The target is an Xcc1710-like domain-containing protein from a Chromatiales bacterium; the sequence used may represent a single domain.

Target sequence: MQFNREQSGGNIIRSFSAGELRINDAIFTNHVIVSTDTIIENWSPEKIMNLSIADFSEVLSATPEVIVFGTGITQTFPPGALMTDILRQGVGFEVMDTGAACRTFNILAAEQRNVIAALLVR

The binder is a 125-residue nanobody, numbered sequentially along its chain rather than by an antibody convention.

Starting nanobody: EVQLVESGGGLVQPGGSLRLSCAASGVTGPALLMGWFRQAPGKGREFVATHVTLDGTERTNYADSVKGRFTISRDNAGNSVYLQMNSLRAEDTAVYYCLFLILGDDPGPIVGKYWGQGTQVTVSS

Backbone model:
Amino acid sequence: MQFNREQSGGNIIRSFSAGELRINDAIFTNHVIVSTDTIIENWSPEKIMNLSIADFSEVLSATPEVIVFGTGITQTFPPGALMTDILRQGVGFEVMDTGAACRTFNILAAEQRNVIAALLVR
Amino acid sequence: EVQLVESGGGLVQPGGSLRLSCAASGVTGPALLMGWFRQAPGKGREFVATHVTLDGTERTNYADSVKGRFTISRDNAGNSVYLQMNSLRAEDTAVYYCLFLILGDDPGPIVGKYWGQGTQVTVSS
Repeated sequence: MQFNREQSGGNIIRSFSAGELRINDAIFTNHVIVSTDTIIENWSPEKIMNLSIADFSEVLSATPEVIVFGTGITQTFPPGALMTDILRQGVGFEVMDTGAACRTFNILAAEQRNVIAALLVR
Repeated sequence: EVQLVESGGGLVQPGGSLRLSCAASGVTGPALLMGWFRQAPGKGREFVATHVTLDGTERTNYADSVKGRFTISRDNAGNSVYLQMNSLRAEDTAVYYCLFLILGDDPGPIVGKYWGQGTQVTVSS
């Protein structure tokens, strides 16, 4: 059986529950940043009420079209200043619960969009 | 065990029409995304059109180069996706591939990402 998969190490998020995220065949229990070809496992952002652009500096250096921010099992709003600072750099910023962020990432990545997911795994 | 089979490709004159079909078998969950992509000789695989079902809503998206000429649709069961291609141009010549992202029952956002083997579309006088 031949599968016509376009594979360059492309990441696909398989499952999410509180404290556990599966990307391809690997399990992650810490917060992560995911693009189509990379996973950053050492992302240690501040608590949501204290988030600032410094927490997203590595993501922003990759100049994505849009960041999809997953805030955990339920959606929580980050500070408005963060939204303004990211949008000022010409980068889209979409905030949602982490499950929704995973589905949104998979869709946009499949559409070949320049998307990065920043995911709180809790 | 999931298999996607494209059909409906062929040779057509400029200005003509073709309808591509992609049938999925072995699928155990609903499709989050069904899409069409194409690859012309010497080029990378290019996004053409998608149909997305998310949280009970549906949307479509099209590459600018095909907008207004191509229409994506699906059957009610969600096991087949179609691409109606009108006003075909020589630049549309390519192998067309379908793509499915399938949801599963496991805790998580997706079961799998599957490609078909492709169907050739040739637009030539």

The site includes a target helix bearing Arg103, Asn106, Ile107, Ala110 and Glu111, the following loop residue Gln112, and a separate stretch containing Ile12, Arg14 and Ser15. The nanobody's CDR1 and CDR2 loops meet the helix, its framework meets Glu111 and Gln112, and CDR3 spans the helix and the separate stretch. All structures are computed, and every effect reported comes from a model's rating of the interface, not from measurement.

Each design is built from and compared with the incumbent, the best design up to that point. Substitutions are always in the binder.

## Design 1: Gly108→Ala/Ile110→Pro

In CDR3, Gly108 has no consistent target contact, while Ile110 rests against target Arg14. The predicted effect is neutral, and the starting design remains the incumbent. Neither new residue engages the target, which suggests that the isoleucine's contact with Arg14 contributes little.

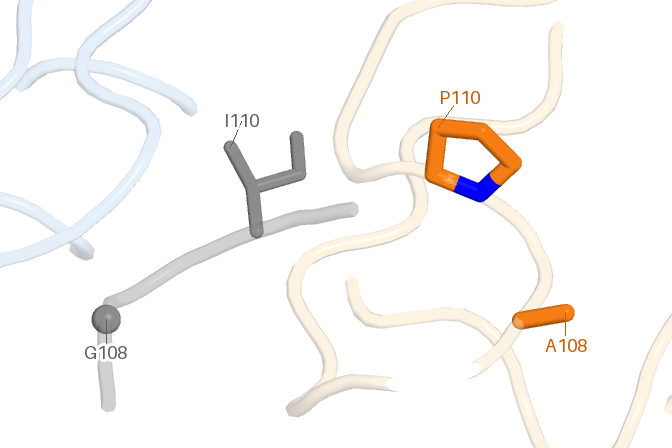
Gly108→Ala/Ile110→Pro, with the old binder laid onto the new pose, old side chains gray and new ones orange; target residues, blue in other close-ups, are too distant to be drawn. Throughout, dashed lines are the polar contacts of just the one model drawn; the description keeps to bonds found in a majority of the models.

## Design 2: Pro107→His/Ile110→Trp

This design again replaces the isoleucine beside target Arg14, together with CDR3 Pro107, which does not steadily touch the target. The prediction is essentially unchanged, so the incumbent stays. His107 finds no partner and Trp110 lies against Arg14 as its predecessor did. Extra nonpolar bulk appears to offer nothing here.

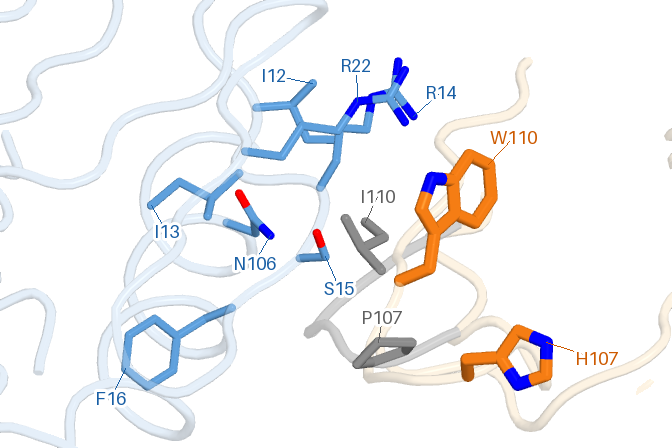
Pro107→His/Ile110→Trp, with target residues including Arg14, Ser15 and Arg22.

## Design 3: Leu32→Thr/Gly108→Ala

CDR1 Leu32 contacts target Arg103 and Ile107, and Gly108 has no regular partner. Together the substitutions have a neutral predicted effect and are not kept. Thr32 only grazes Ile107, Ala108 only grazes Arg14, and binder Val111 loses its hydrogen bond to Arg14. Binder Leu101 and Leu103 move against Ile107 as Leu33 leaves it, so neighbouring leucines may compensate for the smaller side chain.

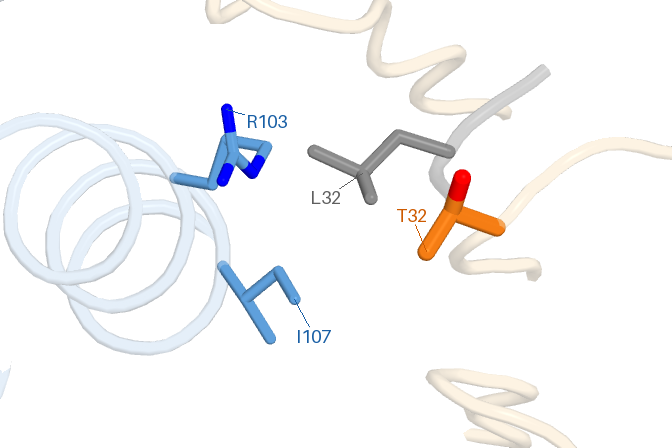
Leu32→Thr beside target Arg103 and Ile107.

## Design 4: Lys113→Arg

Lys113, late in CDR3, lies against target Ile12. The predicted effect is positive, and this design becomes the incumbent. Arg113 keeps the Ile12 contact, reaches target Gly9, hydrogen-bonds to the backbone of Gly10 and forms a salt bridge with Glu6. The charge is unchanged, so the gain probably comes from the broad guanidinium group, whose several hydrogen-bond donors suit the exposed backbone of a glycine-rich loop.

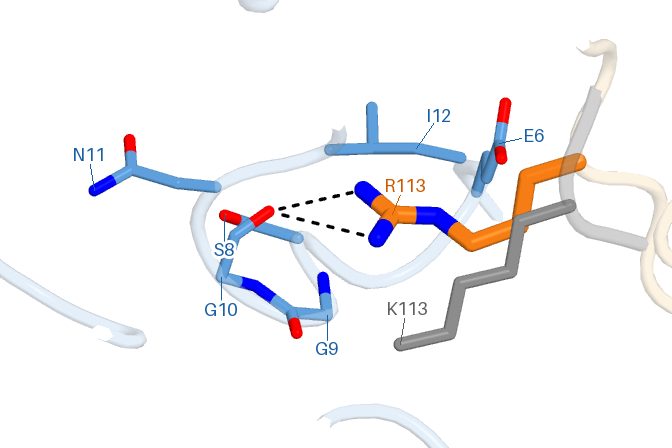
Lys113→Arg with target Glu6 and the loop from Ser8 to Ile12.

## Design 5: Leu103→Glu/Ile110→Glu

Two hydrophobic CDR3 residues become acidic: Leu103, which has no stable target contact, and Ile110, which touches target Arg14. The pair has a positive predicted effect and is carried forward. Glu110 stays against Arg14 and adds a salt bridge to target Arg22, while Glu103 just reaches target Arg103. Charge complementarity with this arginine-rich surface is the likely explanation, although the two contributions cannot be separated.

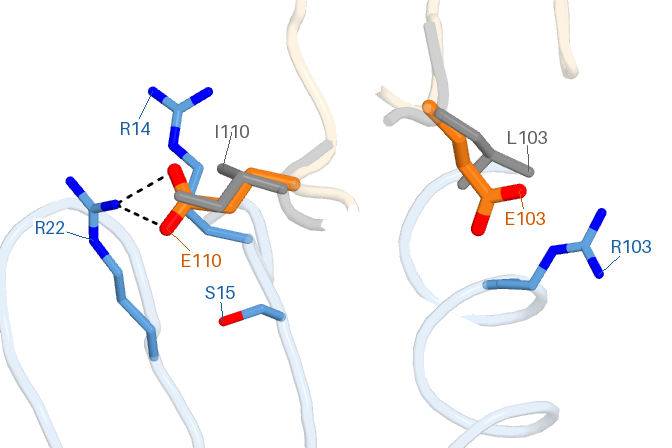
Leu103→Glu/Ile110→Glu with target Arg14, Ser15, Arg22 and Arg103.

## Design 6: Leu33→Pro

CDR1 Leu33 sits against Ile107 on the target helix. The predicted effect is strongly negative, and the leucine is retained. Pro33 still touches Ile107, but binder Leu54 and Asp55 lose target Arg103, and Arg113 loses target Gly9. Proline restricts the backbone and removes an amide hydrogen, so these scattered losses may reflect a distorted loop or a shifted binder.

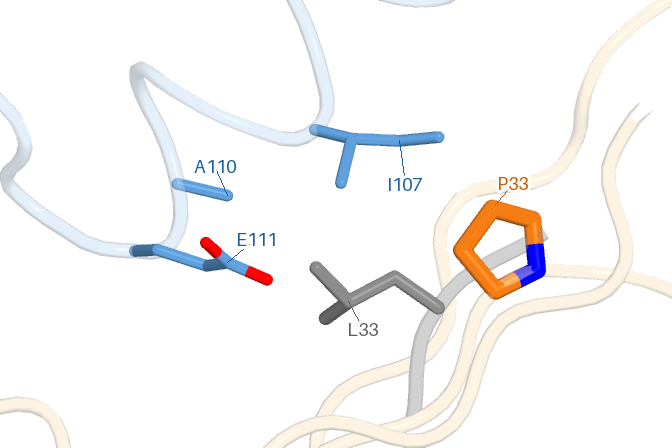
Leu33→Pro near target Ile107, Ala110 and Glu111.

## Design 7: Pro30→Ser/Leu99→Met/Val111→Ile

CDR1 Pro30 has no persistent target contact. In CDR3, Leu99 brushes target Ala110, and Val111 hydrogen-bonds through its backbone to target Arg14. The predicted effect is positive, and all three substitutions enter the incumbent.

Each new residue behaves much like the old one. Elsewhere, binder Asn61 gains contact with target Glu111 and Leu101 with Ile107, while Phe37 loses Gln112 and Asp55 loses its salt bridge to Arg103. These shifts do not clearly explain the gain, and no single substitution can be credited.

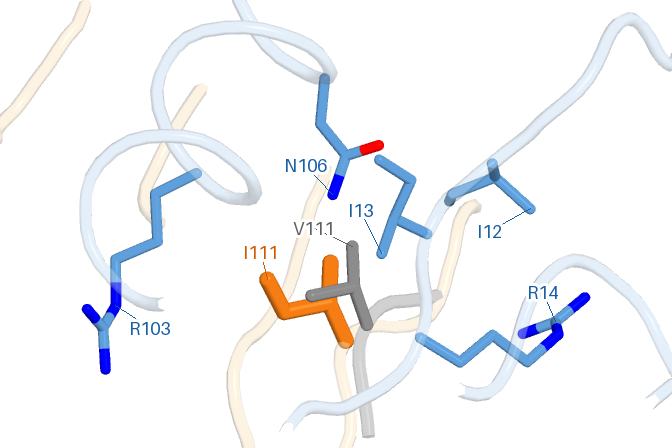
Val111→Ile among target Ile12, Ile13, Arg14, Arg103 and Asn106.

## Design 8: Arg59→His/Ile111→Gln/Arg113→Trp

CDR2 Arg59 forms a salt bridge with target Glu111, Ile111 pairs with the Arg14 backbone, and Arg113 engages target Gly9, Gly10 and Ile12. The combination is rejected, as its predicted effect is negative. His59 loses the salt bridge and Trp113 keeps only Ile12. Gln111 preserves the backbone pairing, touches target Arg103 and hydrogen-bonds to Asn106, but these additions apparently do not make up for the two arginines.

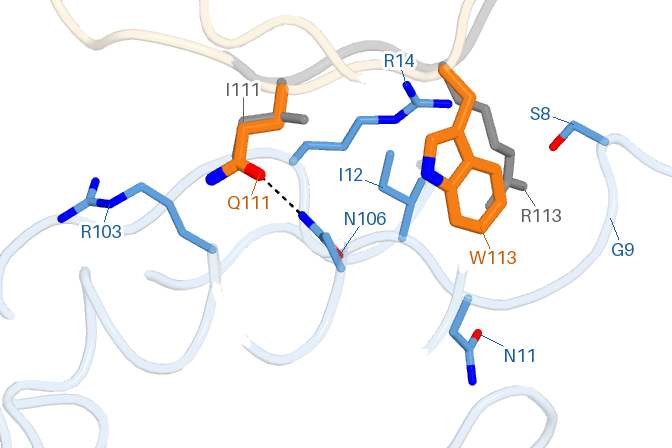
Ile111→Gln/Arg113→Trp with target residues including Gly9, Ile12, Arg14, Arg103 and Asn106.

## Design 9: Thr50→Tyr/Leu101→Trp/Ile111→Leu

CDR2 Thr50 hydrogen-bonds to target Glu111, CDR3 Leu101 lies on target Asn106 and Ile107, and Ile111 pairs with Arg14. A large negative effect is predicted, and the incumbent stands. The model cannot place this binder reliably, so no new contacts can be assigned. Two large aromatic residues may crowd the helix, but the cause is not isolated.

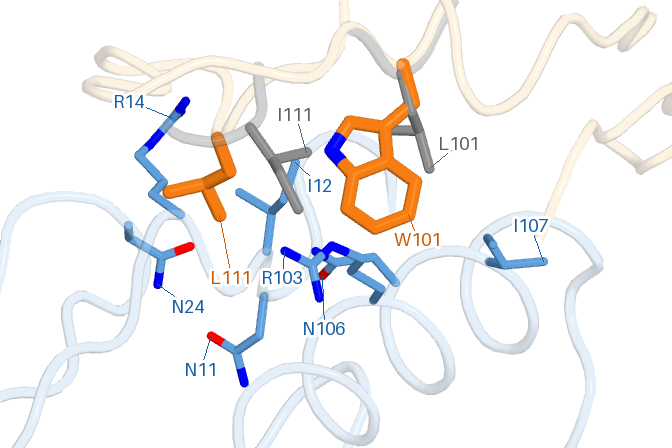
Leu101→Trp/Ile111→Leu laid onto the incumbent's pose, with target residues including Arg14, Asn106 and Ile107.

## Design 10: Leu32→Phe/Ile111→Val/Arg113→Tyr

Leu32 now touches target Arg103, Ile111 bonds to the Arg14 backbone, and Arg113 holds the glycine-rich loop. The predicted effect is strongly negative, and none of the substitutions is kept. Phe32 contacts Ile107 instead, and binder Glu103 loses its close contact with target Arg103. Val111 maintains the backbone pairing. Tyr113 touches target Ile12 and Ala110 but releases Gly9 and Gly10. Losing that loop plausibly contributes, though the other substitutions may share responsibility.

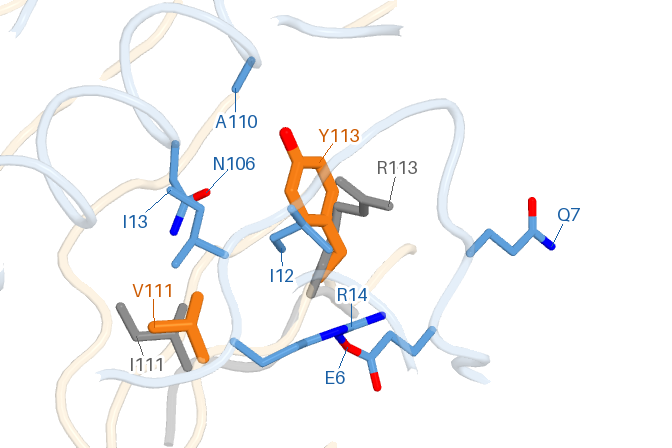
Ile111→Val/Arg113→Tyr with target residues including Ile12, Arg14, Asn106 and Ala110.

## Design 11: Glu103→Trp

In the incumbent, binder Glu103 lies against target Arg103 and forms a salt bridge with it. Tryptophan has a negative predicted effect, so glutamate stays. Trp103 still touches the arginine but cannot pair with its charge, and binder Leu101 loses target Ile107. This single substitution suggests that an acidic partner serves Arg103 better than an aromatic surface does.

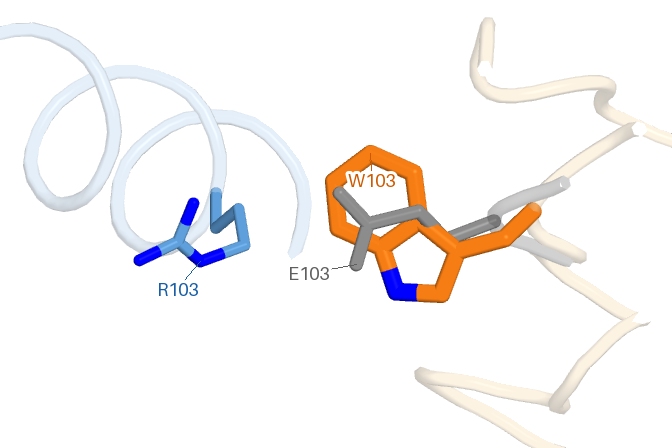
Glu103→Trp beside target Arg103.

## Design 12: Leu54→Trp/Leu101→Ala

CDR2 Leu54 covers target Arg103 and Ile107, and CDR3 Leu101 covers Asn106 and Ile107. The predicted effect is negative and large, leaving the incumbent in place. No dependable binding orientation emerges. Enlarging one leucine while truncating the other may spoil the hydrophobic fit around Ile107, although either change alone could be responsible.

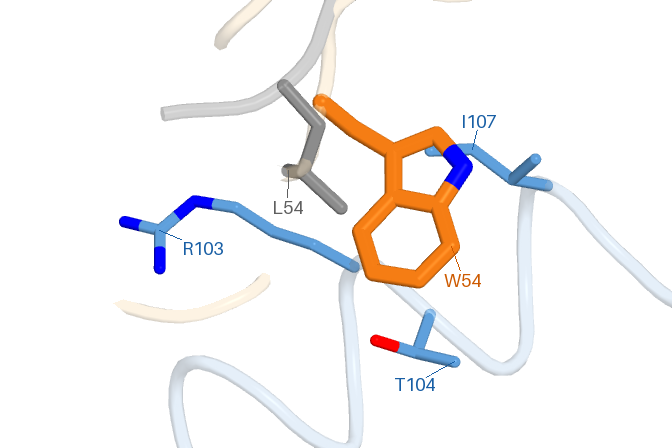
Leu54→Trp laid onto the incumbent's pose, with target Arg103, Thr104 and Ile107.

## Design 13: Arg113→Pro

Arg113 contacts target Gly9 and Ile12 and hydrogen-bonds to the Gly10 backbone. Proline produces a large negative predicted effect and is discarded. Pro113 retains only Ile12. Binder Ile111 also loses its hydrogen bonds to target Arg14, and binder Gly112 bonds to that residue instead. Proline thus seems both to remove the loop contacts and to disturb the neighbouring backbone pairing.

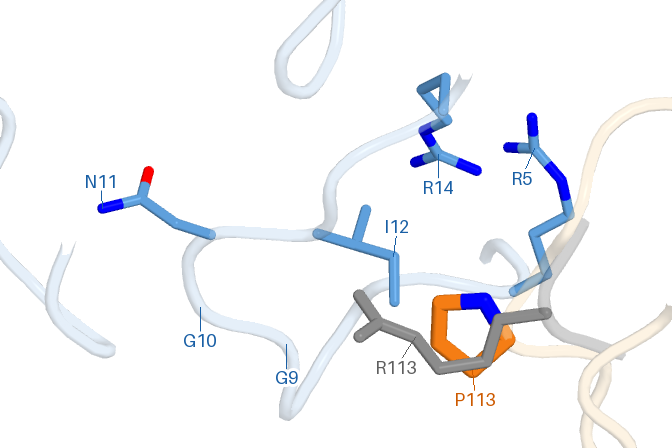
Arg113→Pro with target residues including Gly9, Gly10, Ile12 and Arg14.

## Design 14: Glu103→Tyr/Arg113→Gln

This design neutralizes binder Glu103, the partner of target Arg103, and Arg113, the partner of the glycine-rich loop. The incumbent is kept, since the predicted effect is negative. Tyr103 touches Arg103 without a salt bridge, and Gln113 contacts only Ile12. Both losses echo earlier designs, and glutamine, though polar, may be too short to reach Gly10.

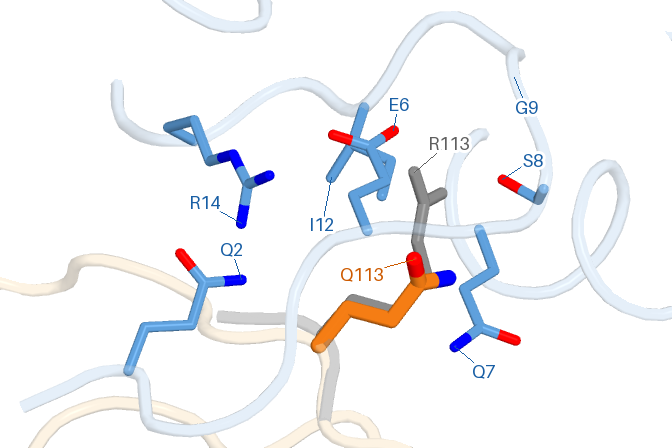
Arg113→Gln with target residues including Glu6, Gly9, Ile12 and Arg14.

## Design 15: Ile111→Asn

Binder Ile111 interacts with target Arg14 through its backbone. The predicted effect of asparagine is negative, and isoleucine is retained. Asn111 keeps the pairing and adds a hydrogen bond to the backbone of target Ile13, while binder Asn61 loses target Glu111. The contacts do not readily explain the decline. A β-branched hydrophobic residue may better support an extended backbone, or the new bond may not repay the cost of desolvating an amide.

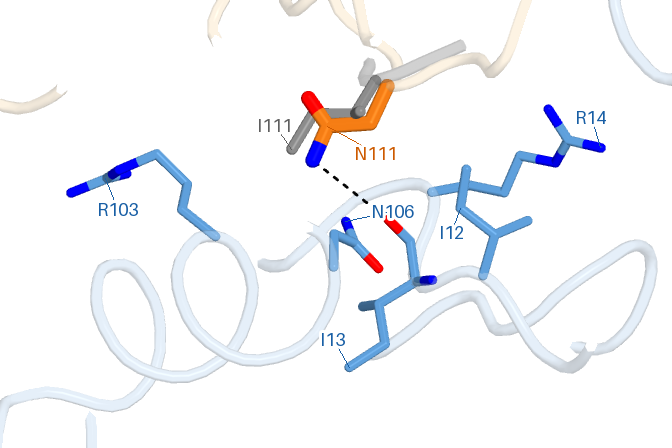
Ile111→Asn with target Ile12, Ile13, Arg14, Arg103 and Asn106.

## Design 16: Thr50→Val

CDR2 Thr50 touches target Glu111 and hydrogen-bonds to it. The predicted effect is neutral, and the incumbent is unchanged. Val50, nearly the same shape, keeps the contact without the hydrogen bond. Compact size therefore appears to matter more here than the hydroxyl group.

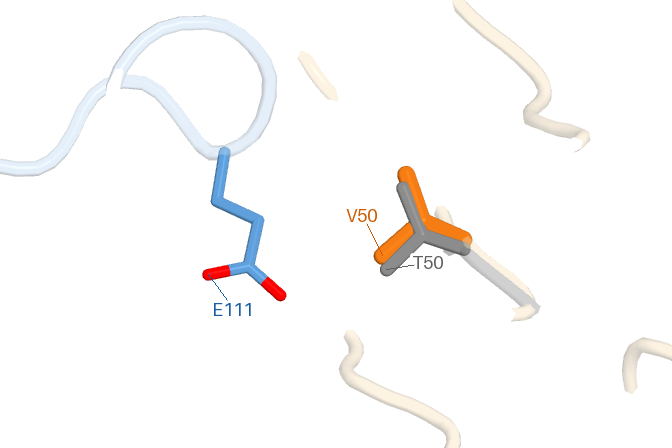
Thr50→Val beside target Glu111.

## Design 17: Thr50→Arg

The same threonine, hydrogen-bonded to target Glu111, is replaced by a long cationic residue. The predicted effect is strongly negative, and threonine stays. Arg50 forms a salt bridge with Glu111, but binder Arg59 loses its own, and framework Phe47 loses its contact and hydrogen bond with target Gln112. The new arginine probably displaces an existing partner and crowds its neighbours, consistent with a preference for a small residue.

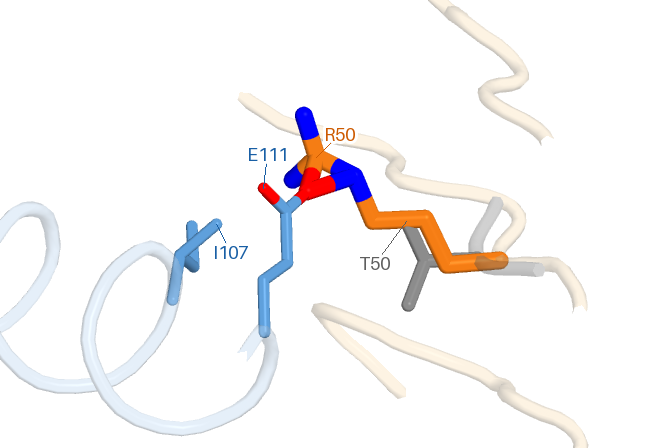
Thr50→Arg near target Ile107 and Glu111.

## The resulting nanobody

Design 7 is the best overall, with a confidently modelled interface and a large predicted improvement over the start. It carries Pro30→Ser/Leu99→Met/Leu103→Glu/Ile110→Glu/Val111→Ile/Lys113→Arg.

Final nanobody: EVQLVESGGGLVQPGGSLRLSCAASGVTGSALLMGWFRQAPGKGREFVATHVTLDGTERTNYADSVKGRFTISRDNAGNSVYLQMNSLRAEDTAVYYCMFLIEGDDPGPEIGRYWGQGTQVTVSS

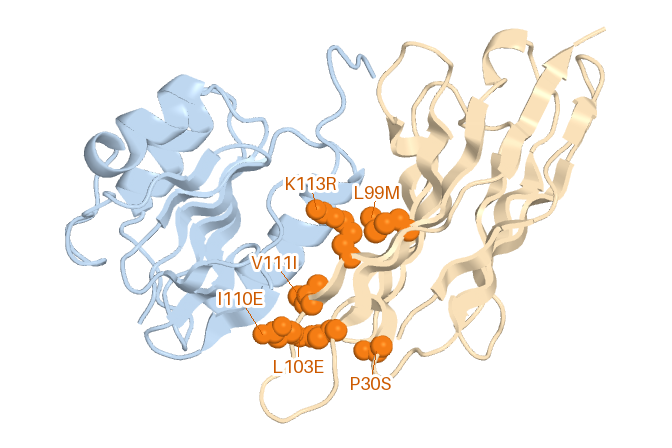
The final complex, with the target pale blue, the binder pale orange and side chains that differ from the start as orange spheres.

## What the predictions favor

On the target helix, the predictions favor medium-sized hydrophobic residues around Ile107, supplied by binder Leu33, Val52, Leu54 and Leu101. Target Glu111 is best served by binder Arg59 with a compact threonine or valine at position 50, an arrangement that leaves framework Arg45 and Phe47 bonded to target Gln112.

In CDR3, they favor glutamate at 103, facing target Arg103, and glutamate at 110, facing Arg22, although the latter is supported only in combination. Position 111 suits a β-branched hydrophobic residue whose backbone pairs with target Arg14. Position 113 prefers arginine, the only residue tried there that engages Gly9 and Gly10.

The predictions disfavor proline at binder positions 33 and 113, arginine at 50, asparagine at 111 and aromatic replacement of Glu103. Tryptophan at 54 or 101 and tyrosine at 50 are also suspect, though tested only alongside other substitutions. A new hydrogen bond or salt bridge is not sufficient in itself, particularly when it displaces an established one.